Researcher: The target is a twin-arginine translocation signal domain-containing protein from unclassified Salinibacter.

Target sequence: MDDRQHVSRRKFLQRLGALGVVGAGAPSLLVACDSGGSNGGNVARTFEVTVEEITSSYPYSDQNNIGTAFAIDGGPGEVITLERGRRYEFALQESVQSGAGPAGFAHPFYIGRTAEGQGGDEFSQGVENAKSTSGSVFFTPPSEAPDTLYYQCDIHVYMGGKIEITG

Starting minibinder: MERLHLEEEVEPGLYEGYYIQNGKKIEVAVQVAPSKNKGLYRVLVKYLDGDETKEEIFDVKEEKIFEEAEKVLEEALQ

Predicted structure:
């Protein structure tokens, strides 16, 4: 019986990866944005979000129980600073949802009020697409946002980092 | 589960397979982690709806993980 199990898993992964079909319907990434110029809907900055292995230098390494964390532009647990009233994009890279289609681990990305994760303290004002595993989560910190928030995983504890809000 | 068919992967807490709807197999993965809510597990169900991967998240007792996953898929896929 293990033959069927192993073969199915291997075929499932190979088909999803080999076809690359995901790219077809997807995203359009779009207008990424640097753009300038625009008005309201533009983004002030885009952060690339990956999931990376951590070391003891990760701020929450002793509370993290999975051994990986979100990295912003390659820095696990990077502290980022956002200005109130400006719109930011967190562009979720492939490691946030490993594999094509539903296969593999996924780490739904959201903004929270504490470092712990797994929901509960979600901060949703100004956030679009919270808890996505692909595409982008957008955040425009409102004028009344706390000075400190956190990017987090909805499934695993202590996978995120601090967001400092200015302005 | 009559409609939800999963196998546990080598990685702990990851289950992959399919949900049968009208004779068709819909690709599914179920990911399970201990919840910070004592006595519960946090569960992510991912499934392919057409060309789009969709997700449902819930906390549930260990013995009800797959029953709830099937129920959530049934509601989502109608």
């Amino acid at each position: 019986m293990d033959d069927r199990q192993h073969v199915s898993r291997r075929k499932f992964l190979q088909r999803l990866g080999a076809l690359g079909v995901v790219g077809a319907g997807a995203p359009s990434l779009l207008v990424a944005c640097d753009s300038g110029g625009s008005n309201g809907g533009n983004v002030a900055r885009t952060f690339e979000v990956t999931v990376e292995e951590i070391t003891s230098s990760y701020p929450y390494s002793d509370q993290n129980n999975i051994g990986t964390a979100f990295a912003i532009d390659g820095g696990p647990g990077e502290v980022i600073t956002l200005e109130r009233g400006r719109r930011y994009e967190f562009a979720l890279q492939e490691s946030v949802q490993s594999g094509a289609g539903p296969a593999g681990f996924a780490h739904p990305f959201y903004i929270g009020r504490t470092a712990e994760g797994q929901g509960g303290d979600e901060f949703s004002q100004g956030v679009e697409n919270a808890k996505s595993t692909s595409g982008s989560v957008f955040f425009t910190p409102p004028s009344e946002a706390p000075d400190t928030l956190y990017y987090q995983c909805d499934i695993h504890v202590y996978m995120g980092g601090k967001i400092e809000i200015t302005g | 589960m009559e409609r939800l068919h999963l196998e546990e992967e080598v990685e702990p807490g990851l289950y992959e397979g399919y949900y049968i709807q009208n004779g068709k197999k819909i690709e599914v993965a179920v990911q399970v982690a201990p919840s910070k809510n004592k006595g519960l597990y946090r569960v992510l169900v991912k499934y392919l709806d057409g060309d789009e991967t969709k997700e449902e998240i819930f906390d549930v007792k260990e013995e009800k993980i797959f029953e709830e996953a099937e129920k959530v898929l049934e509601e989502a896929l109608q």

Modeller: Every structure, gain, loss and neutral effect here is computed rather than measured.

Researcher: Would changing the binder's Gln31 to Asp tighten or loosen its grip on the target?

Modeller: Loosen it greatly, by prediction. Gln31 lies against target Phe105 and hydrogen-bonds to the backbone of Ala106. With Asp, the binder cannot be placed reliably. A shorter, charged side chain probably suits neither contact.

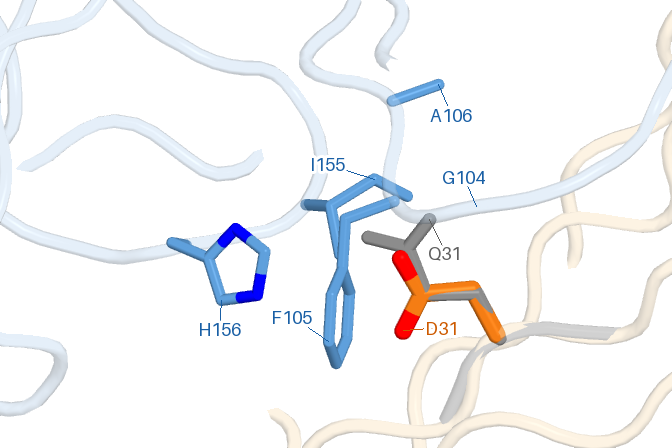
Gln31 to Asp overlaid on the earlier pose near target Phe105 and Ala106, with the old side chain gray, the new orange and target residues blue. Each close-up shows one of several predicted models, with close polar atoms joined by dashes; some don't hold up in repeat predictions, and the text doesn't count them.

Researcher: Can Arg42 to Gln with Leu44 to Pro be regarded as beneficial?

Modeller: No, the pair is predicted to be highly detrimental. Arg42 forms a salt bridge with target Asp154, and both binder residues rest against target Ile155. The variant has no trustworthy placement. Gln removes the charge and proline tends to disrupt strands, so either could be responsible.

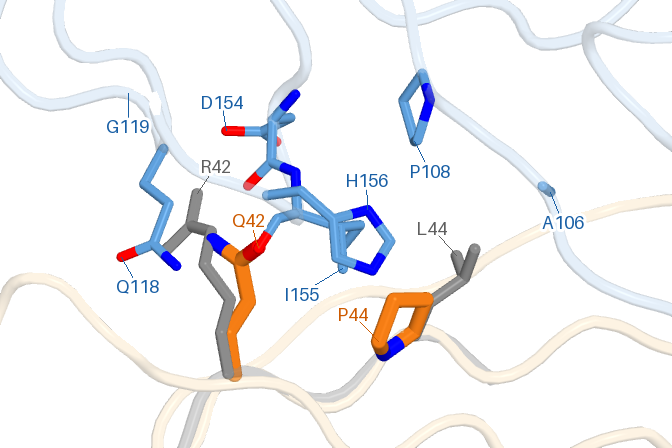
Arg42 to Gln and Leu44 to Pro overlaid on the earlier pose near target Asp154 and Ile155.

Researcher: Would Glu9 to Asp be worth keeping?

Modeller: No, predicted binding declines. This loop position goes from touching target Arg9 to forming a salt bridge with it. But the binder shifts, parting its Glu16 from target Ala103 and Gly104, and its Glu27 from target Pro102. Those losses may outweigh the bridge.

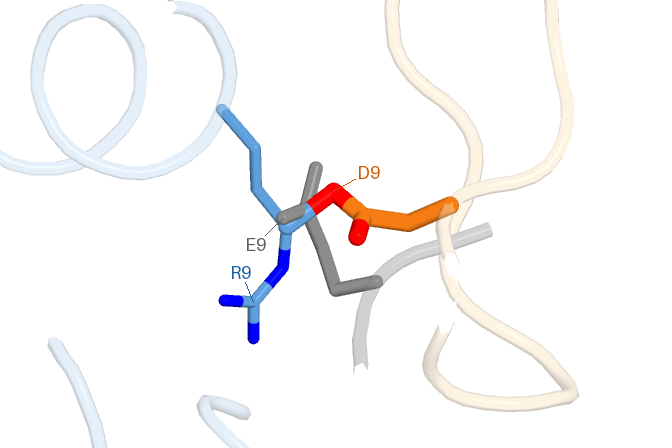
Glu9 to Asp beside target Arg9.

Researcher: Would Gln31 to Tyr count as affinity-maturing?

Modeller: No, it sharply erodes computed affinity. As with Asp, no dependable arrangement emerges. Since a small acid and a large ring both fare badly, the spot beside target Phe105 and Ala106 seems to suit glutamine's size and hydrogen bonding.

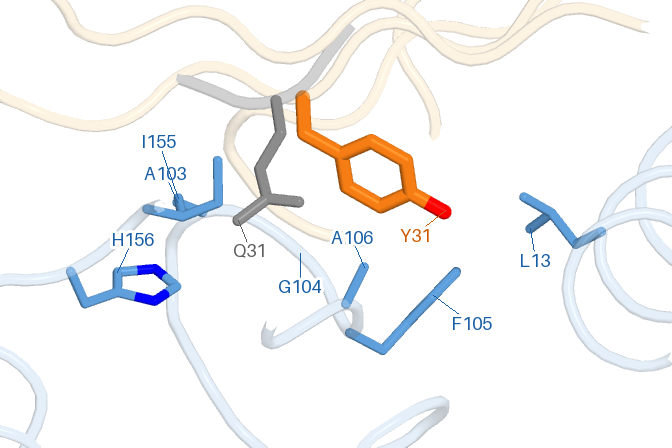
Gln31 to Tyr near target Phe105 and Ala106.

Researcher: After Glu11 to Asp and Glu27 to Asp, does the binder bind more or less avidly?

Modeller: Less avidly, the prediction suggests. Position 11 trades target Phe105 for Ala103, while position 27 keeps Phe12 but loses Pro102. The binder shifts, and its Glu16 leaves target Ala103 and Gly104 for Leu13. Both charges are preserved, so reach may matter, though the substitutions cannot be judged separately.

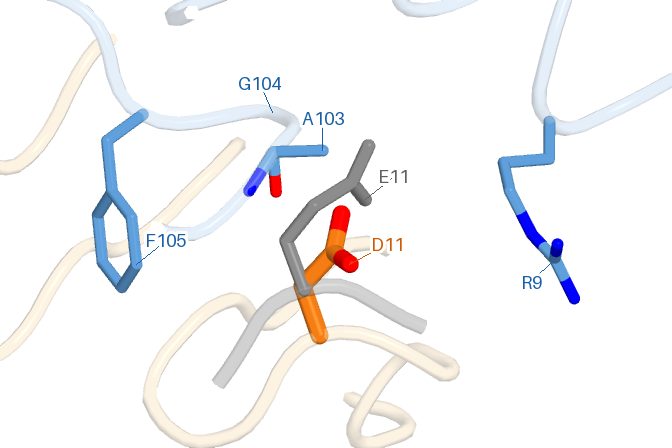
Glu11 to Asp near target Ala103 and Phe105.

Researcher: Up, down or flat: binding after Lys46 to Leu?

Modeller: Up, as modelled, and this variant becomes the parent sequence. Lys46 hydrogen-bonds to target Gln97 and the backbone from Pro102 to Gly104, whereas Leu only grazes Gln97 and Ala106. The binder resettles: its Glu27 gains a salt bridge with target Arg15, its Ala29 meets Phe12 and its Glu11 meets Ala103, although Glu16 and Glu27 lose their hold on that loop. Burying a lysine's charge can be costly, and removing it may allow a better overall fit.

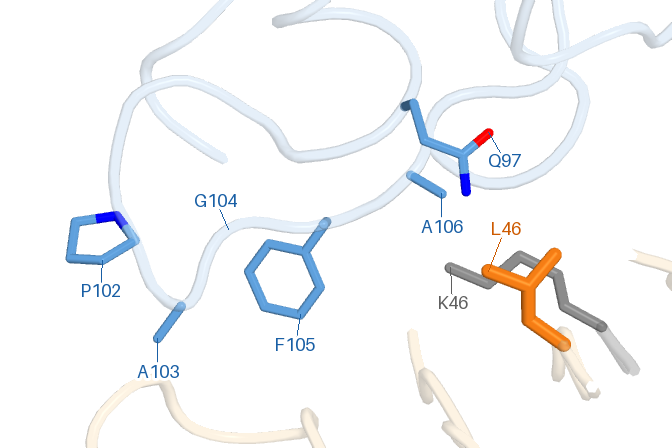
Lys46 to Leu near target Gln97, Pro102 and Ala106.

Researcher: Would Val10 to Pro tighten or loosen the grip?

Modeller: Neither, likely: predicted binding is about the same, and Val stays. Neither residue makes lasting contact with the target, and the binder's loop seems to tolerate proline. Binder Arg42 moves near the similarly charged target Lys131 without evident cost.

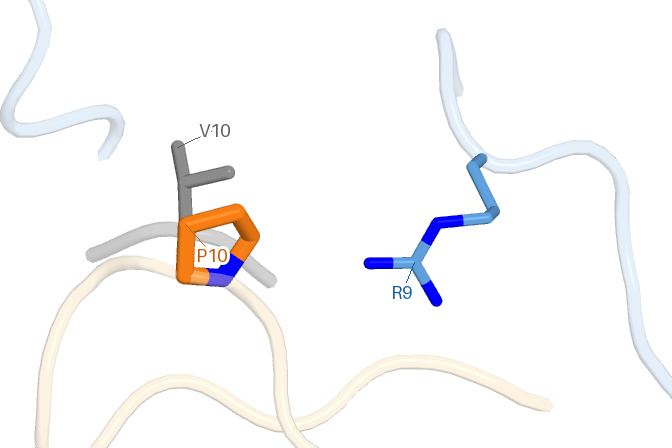
Val10 to Pro near target Arg9.

Researcher: Can His5 to Asp with Leu46 to Trp be considered beneficial?

Modeller: No, it is computed to be very detrimental. Position 5 has no lasting target contact either way. Trp46 presses against target Leu13, Gln97 and Ala106, but binder Glu11 loses target Phe105 and binder Ala29 loses Phe12. The bulky ring may wedge the surfaces apart, though Asp5 could also be unsettling its strand.

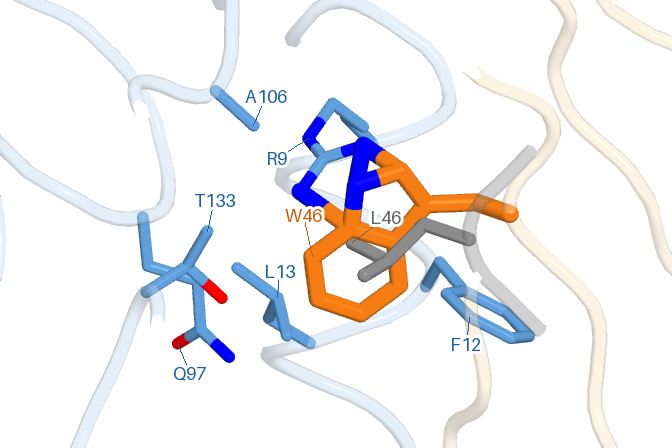
Leu46 to Trp near target Leu13, Gln97 and Ala106.

Researcher: If Val28 to Trp were adopted, would it be worth keeping?

Modeller: No, modelled binding declines. Both side chains merely brush target Phe12. Binder Arg42 approaches target Lys131, but that also happens in the neutral Pro10 variant, so the contacts leave this decline unexplained.

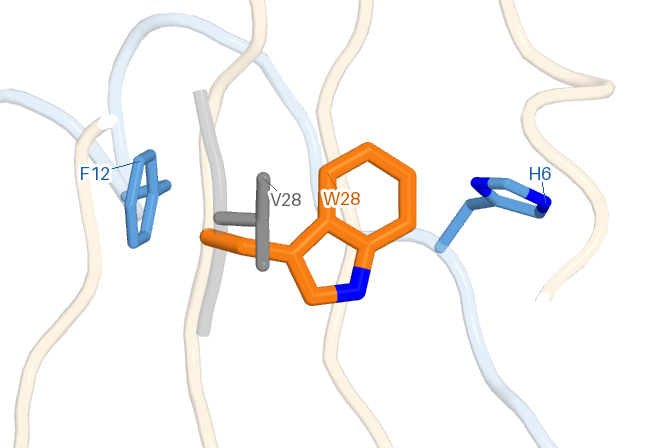
Val28 to Trp near target His6 and Phe12.

Researcher: Would Arg42 to Leu mature affinity?

Modeller: No, predicted affinity falls steeply. Leu still touches target Gln118 and Ile155, but loses arginine's salt bridge with Asp154 and its hydrogen bonds to the backbones of Gln118 and Asp154. Binder Lys36 also loses its bond to target Gly119. Nonpolar contact alone appears insufficient here.

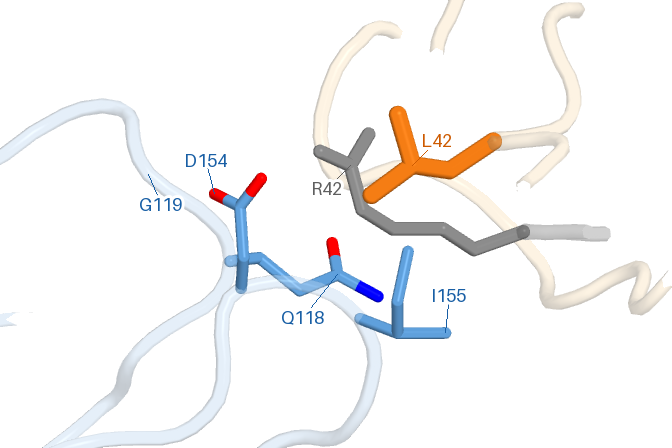
Arg42 to Leu near target Gln118, Asp154 and Ile155.

Researcher: With Glu9 to Gln and Glu55 to His, is binding more or less avid?

Modeller: More avid, by prediction, and both enter the parent sequence. Gln9 still touches target Arg9, but without the salt bridge Glu9 makes in the preceding parent. Glu55 only skims target Pro108, Lys131 and Thr133, whereas His sits against Pro108 and hydrogen-bonds to the Lys131 backbone. Binder Ile57 loses target Ile155. The histidine's contacts offer a plausible explanation, but neither substitution is seen alone.

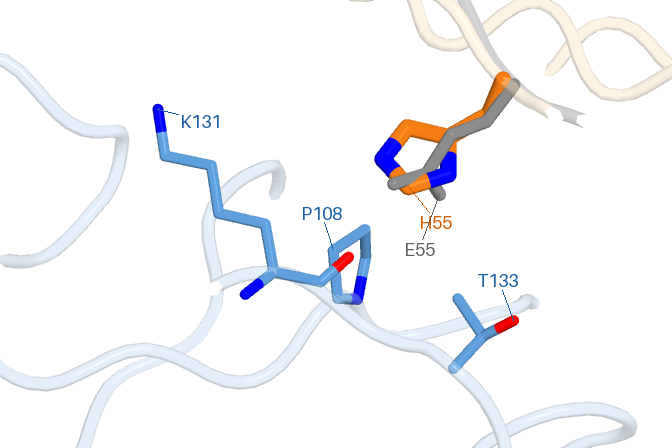
Glu55 to His near target Pro108, Lys131 and Thr133.

Researcher: Is binding up, down or flat after Arg42 to Lys?

Modeller: Down, as computed. Lys keeps the backbone bond to target Gln118 and the contact with Ile155, but loses both the salt bridge and the backbone bond to Asp154. Charge alone seems inadequate: arginine's longer, forked side chain can probably span Gln118 and Asp154 where lysine cannot.

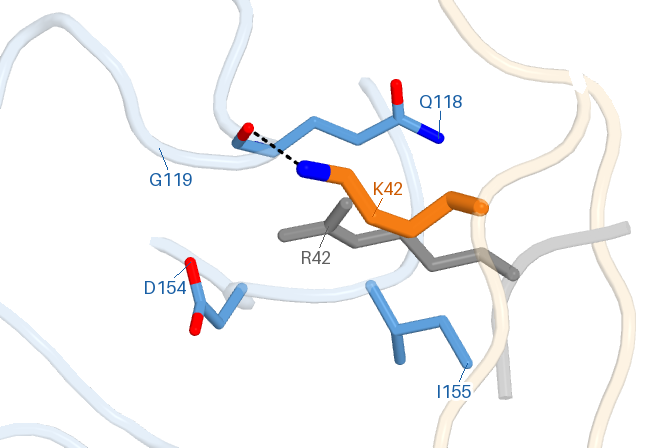
Arg42 to Lys near target Gln118 and Asp154.

Researcher: Would Val43 to Met tighten the grip or loosen it?

Modeller: Loosen it, in the prediction. Either residue makes only glancing contact with target Ile155. Binder His55 loses target Pro108, while binder Ile57 picks up Pro108 and Ile155, and binder Arg42 nears target Lys131. The effect is probably indirect, perhaps from replacing a strand-favoring valine.

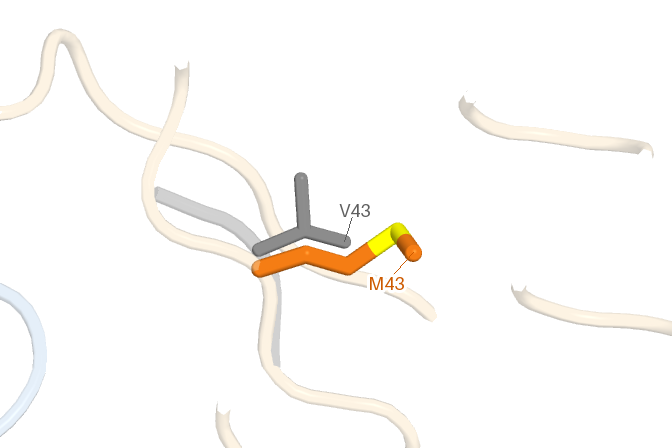
Val43 to Met, with no target residue close enough to be drawn.

Researcher: Can Glu7 to Ile with Glu11 to Gln be regarded as beneficial?

Modeller: No, the pair is predicted to be inconsequential and is not kept. Position 7 loses faint contacts with target Ser8 and Arg9. Position 11 gives up a salt bridge with target Arg10, and its contact with Phe105 becomes slight. These contacts may be dispensable, unless the substitutions offset each other.

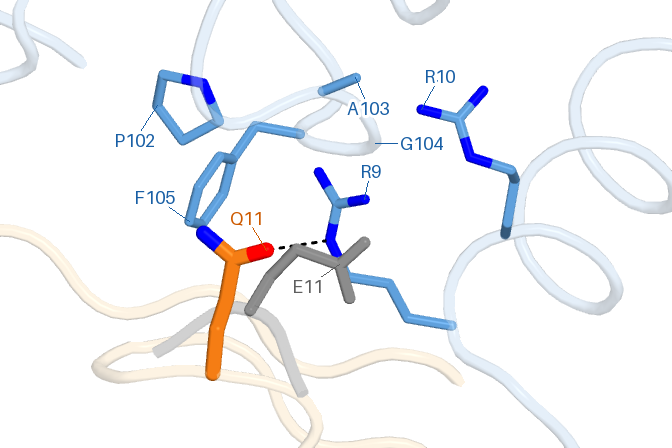
Glu11 to Gln near target Arg10 and Phe105.

Researcher: Would Ile57 to Val be worth keeping for binding?

Modeller: Yes, predicted binding improves, and Val joins the parent sequence. Ile57 lies against target Asp154, while the smaller Val lies against Ile155, a better match for a nonpolar side chain. Ile also reaches Ile155 in some earlier designs, so the gain may reflect a subtler fit.

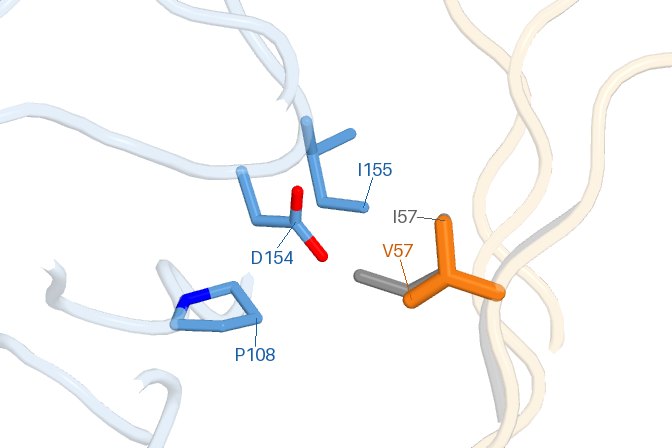
Ile57 to Val near target Asp154 and Ile155.

Researcher: Which design is best overall?

Modeller: The one combining Glu9 to Gln, Lys46 to Leu, Glu55 to His and Ile57 to Val. It is predicted to bind far better than the start, with a confidently modelled interface.

Final minibinder: MERLHLEEQVEPGLYEGYYIQNGKKIEVAVQVAPSKNKGLYRVLVLYLDGDETKHEVFDVKEEKIFEEAEKVLEEALQ

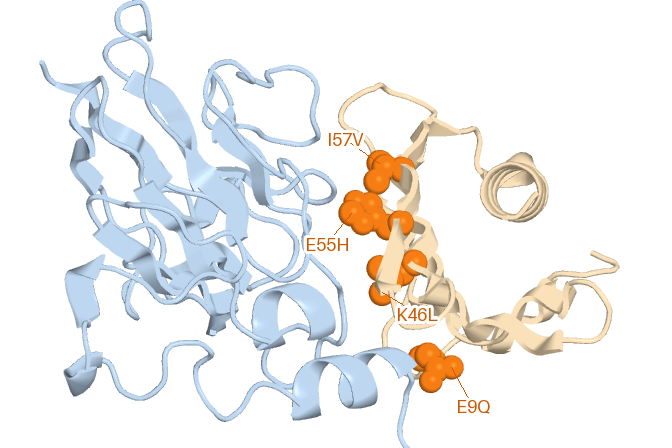
The final complex, with the target pale blue, the binder pale orange and side chains that differ from the start as orange spheres.

Researcher: What does this target want from a binder?

Modeller: The predictions most clearly favor Arg at binder position 42, linking target Gln118 and Asp154, and Gln at 31, against target Phe105 and the Ala106 backbone. They prefer Leu to Lys at 46, and Val at 57 beside target Ile155. His at 55, against target Pro108 and Lys131, is favored in company with Gln9.

Other contacts in the final model are less well tested. Binder Leu14 covers target Phe105, Leu44 meets Pro108 and Ile155, and Ala29 and Leu48 meet Phe12, all suggesting nonpolar side chains. Binder Glu27 pairs with target Arg15, while Pro34 and Lys36 hold the loop around Gln118.

The predictions argue against replacing Arg42 or Gln31 and against enlarging Val28 or Val43. From paired substitutions, they also caution against Trp46, Pro44 and shortening Glu11 and Glu27. An added salt bridge or a fuller contact is not expected to help if it displaces the rest of the interface.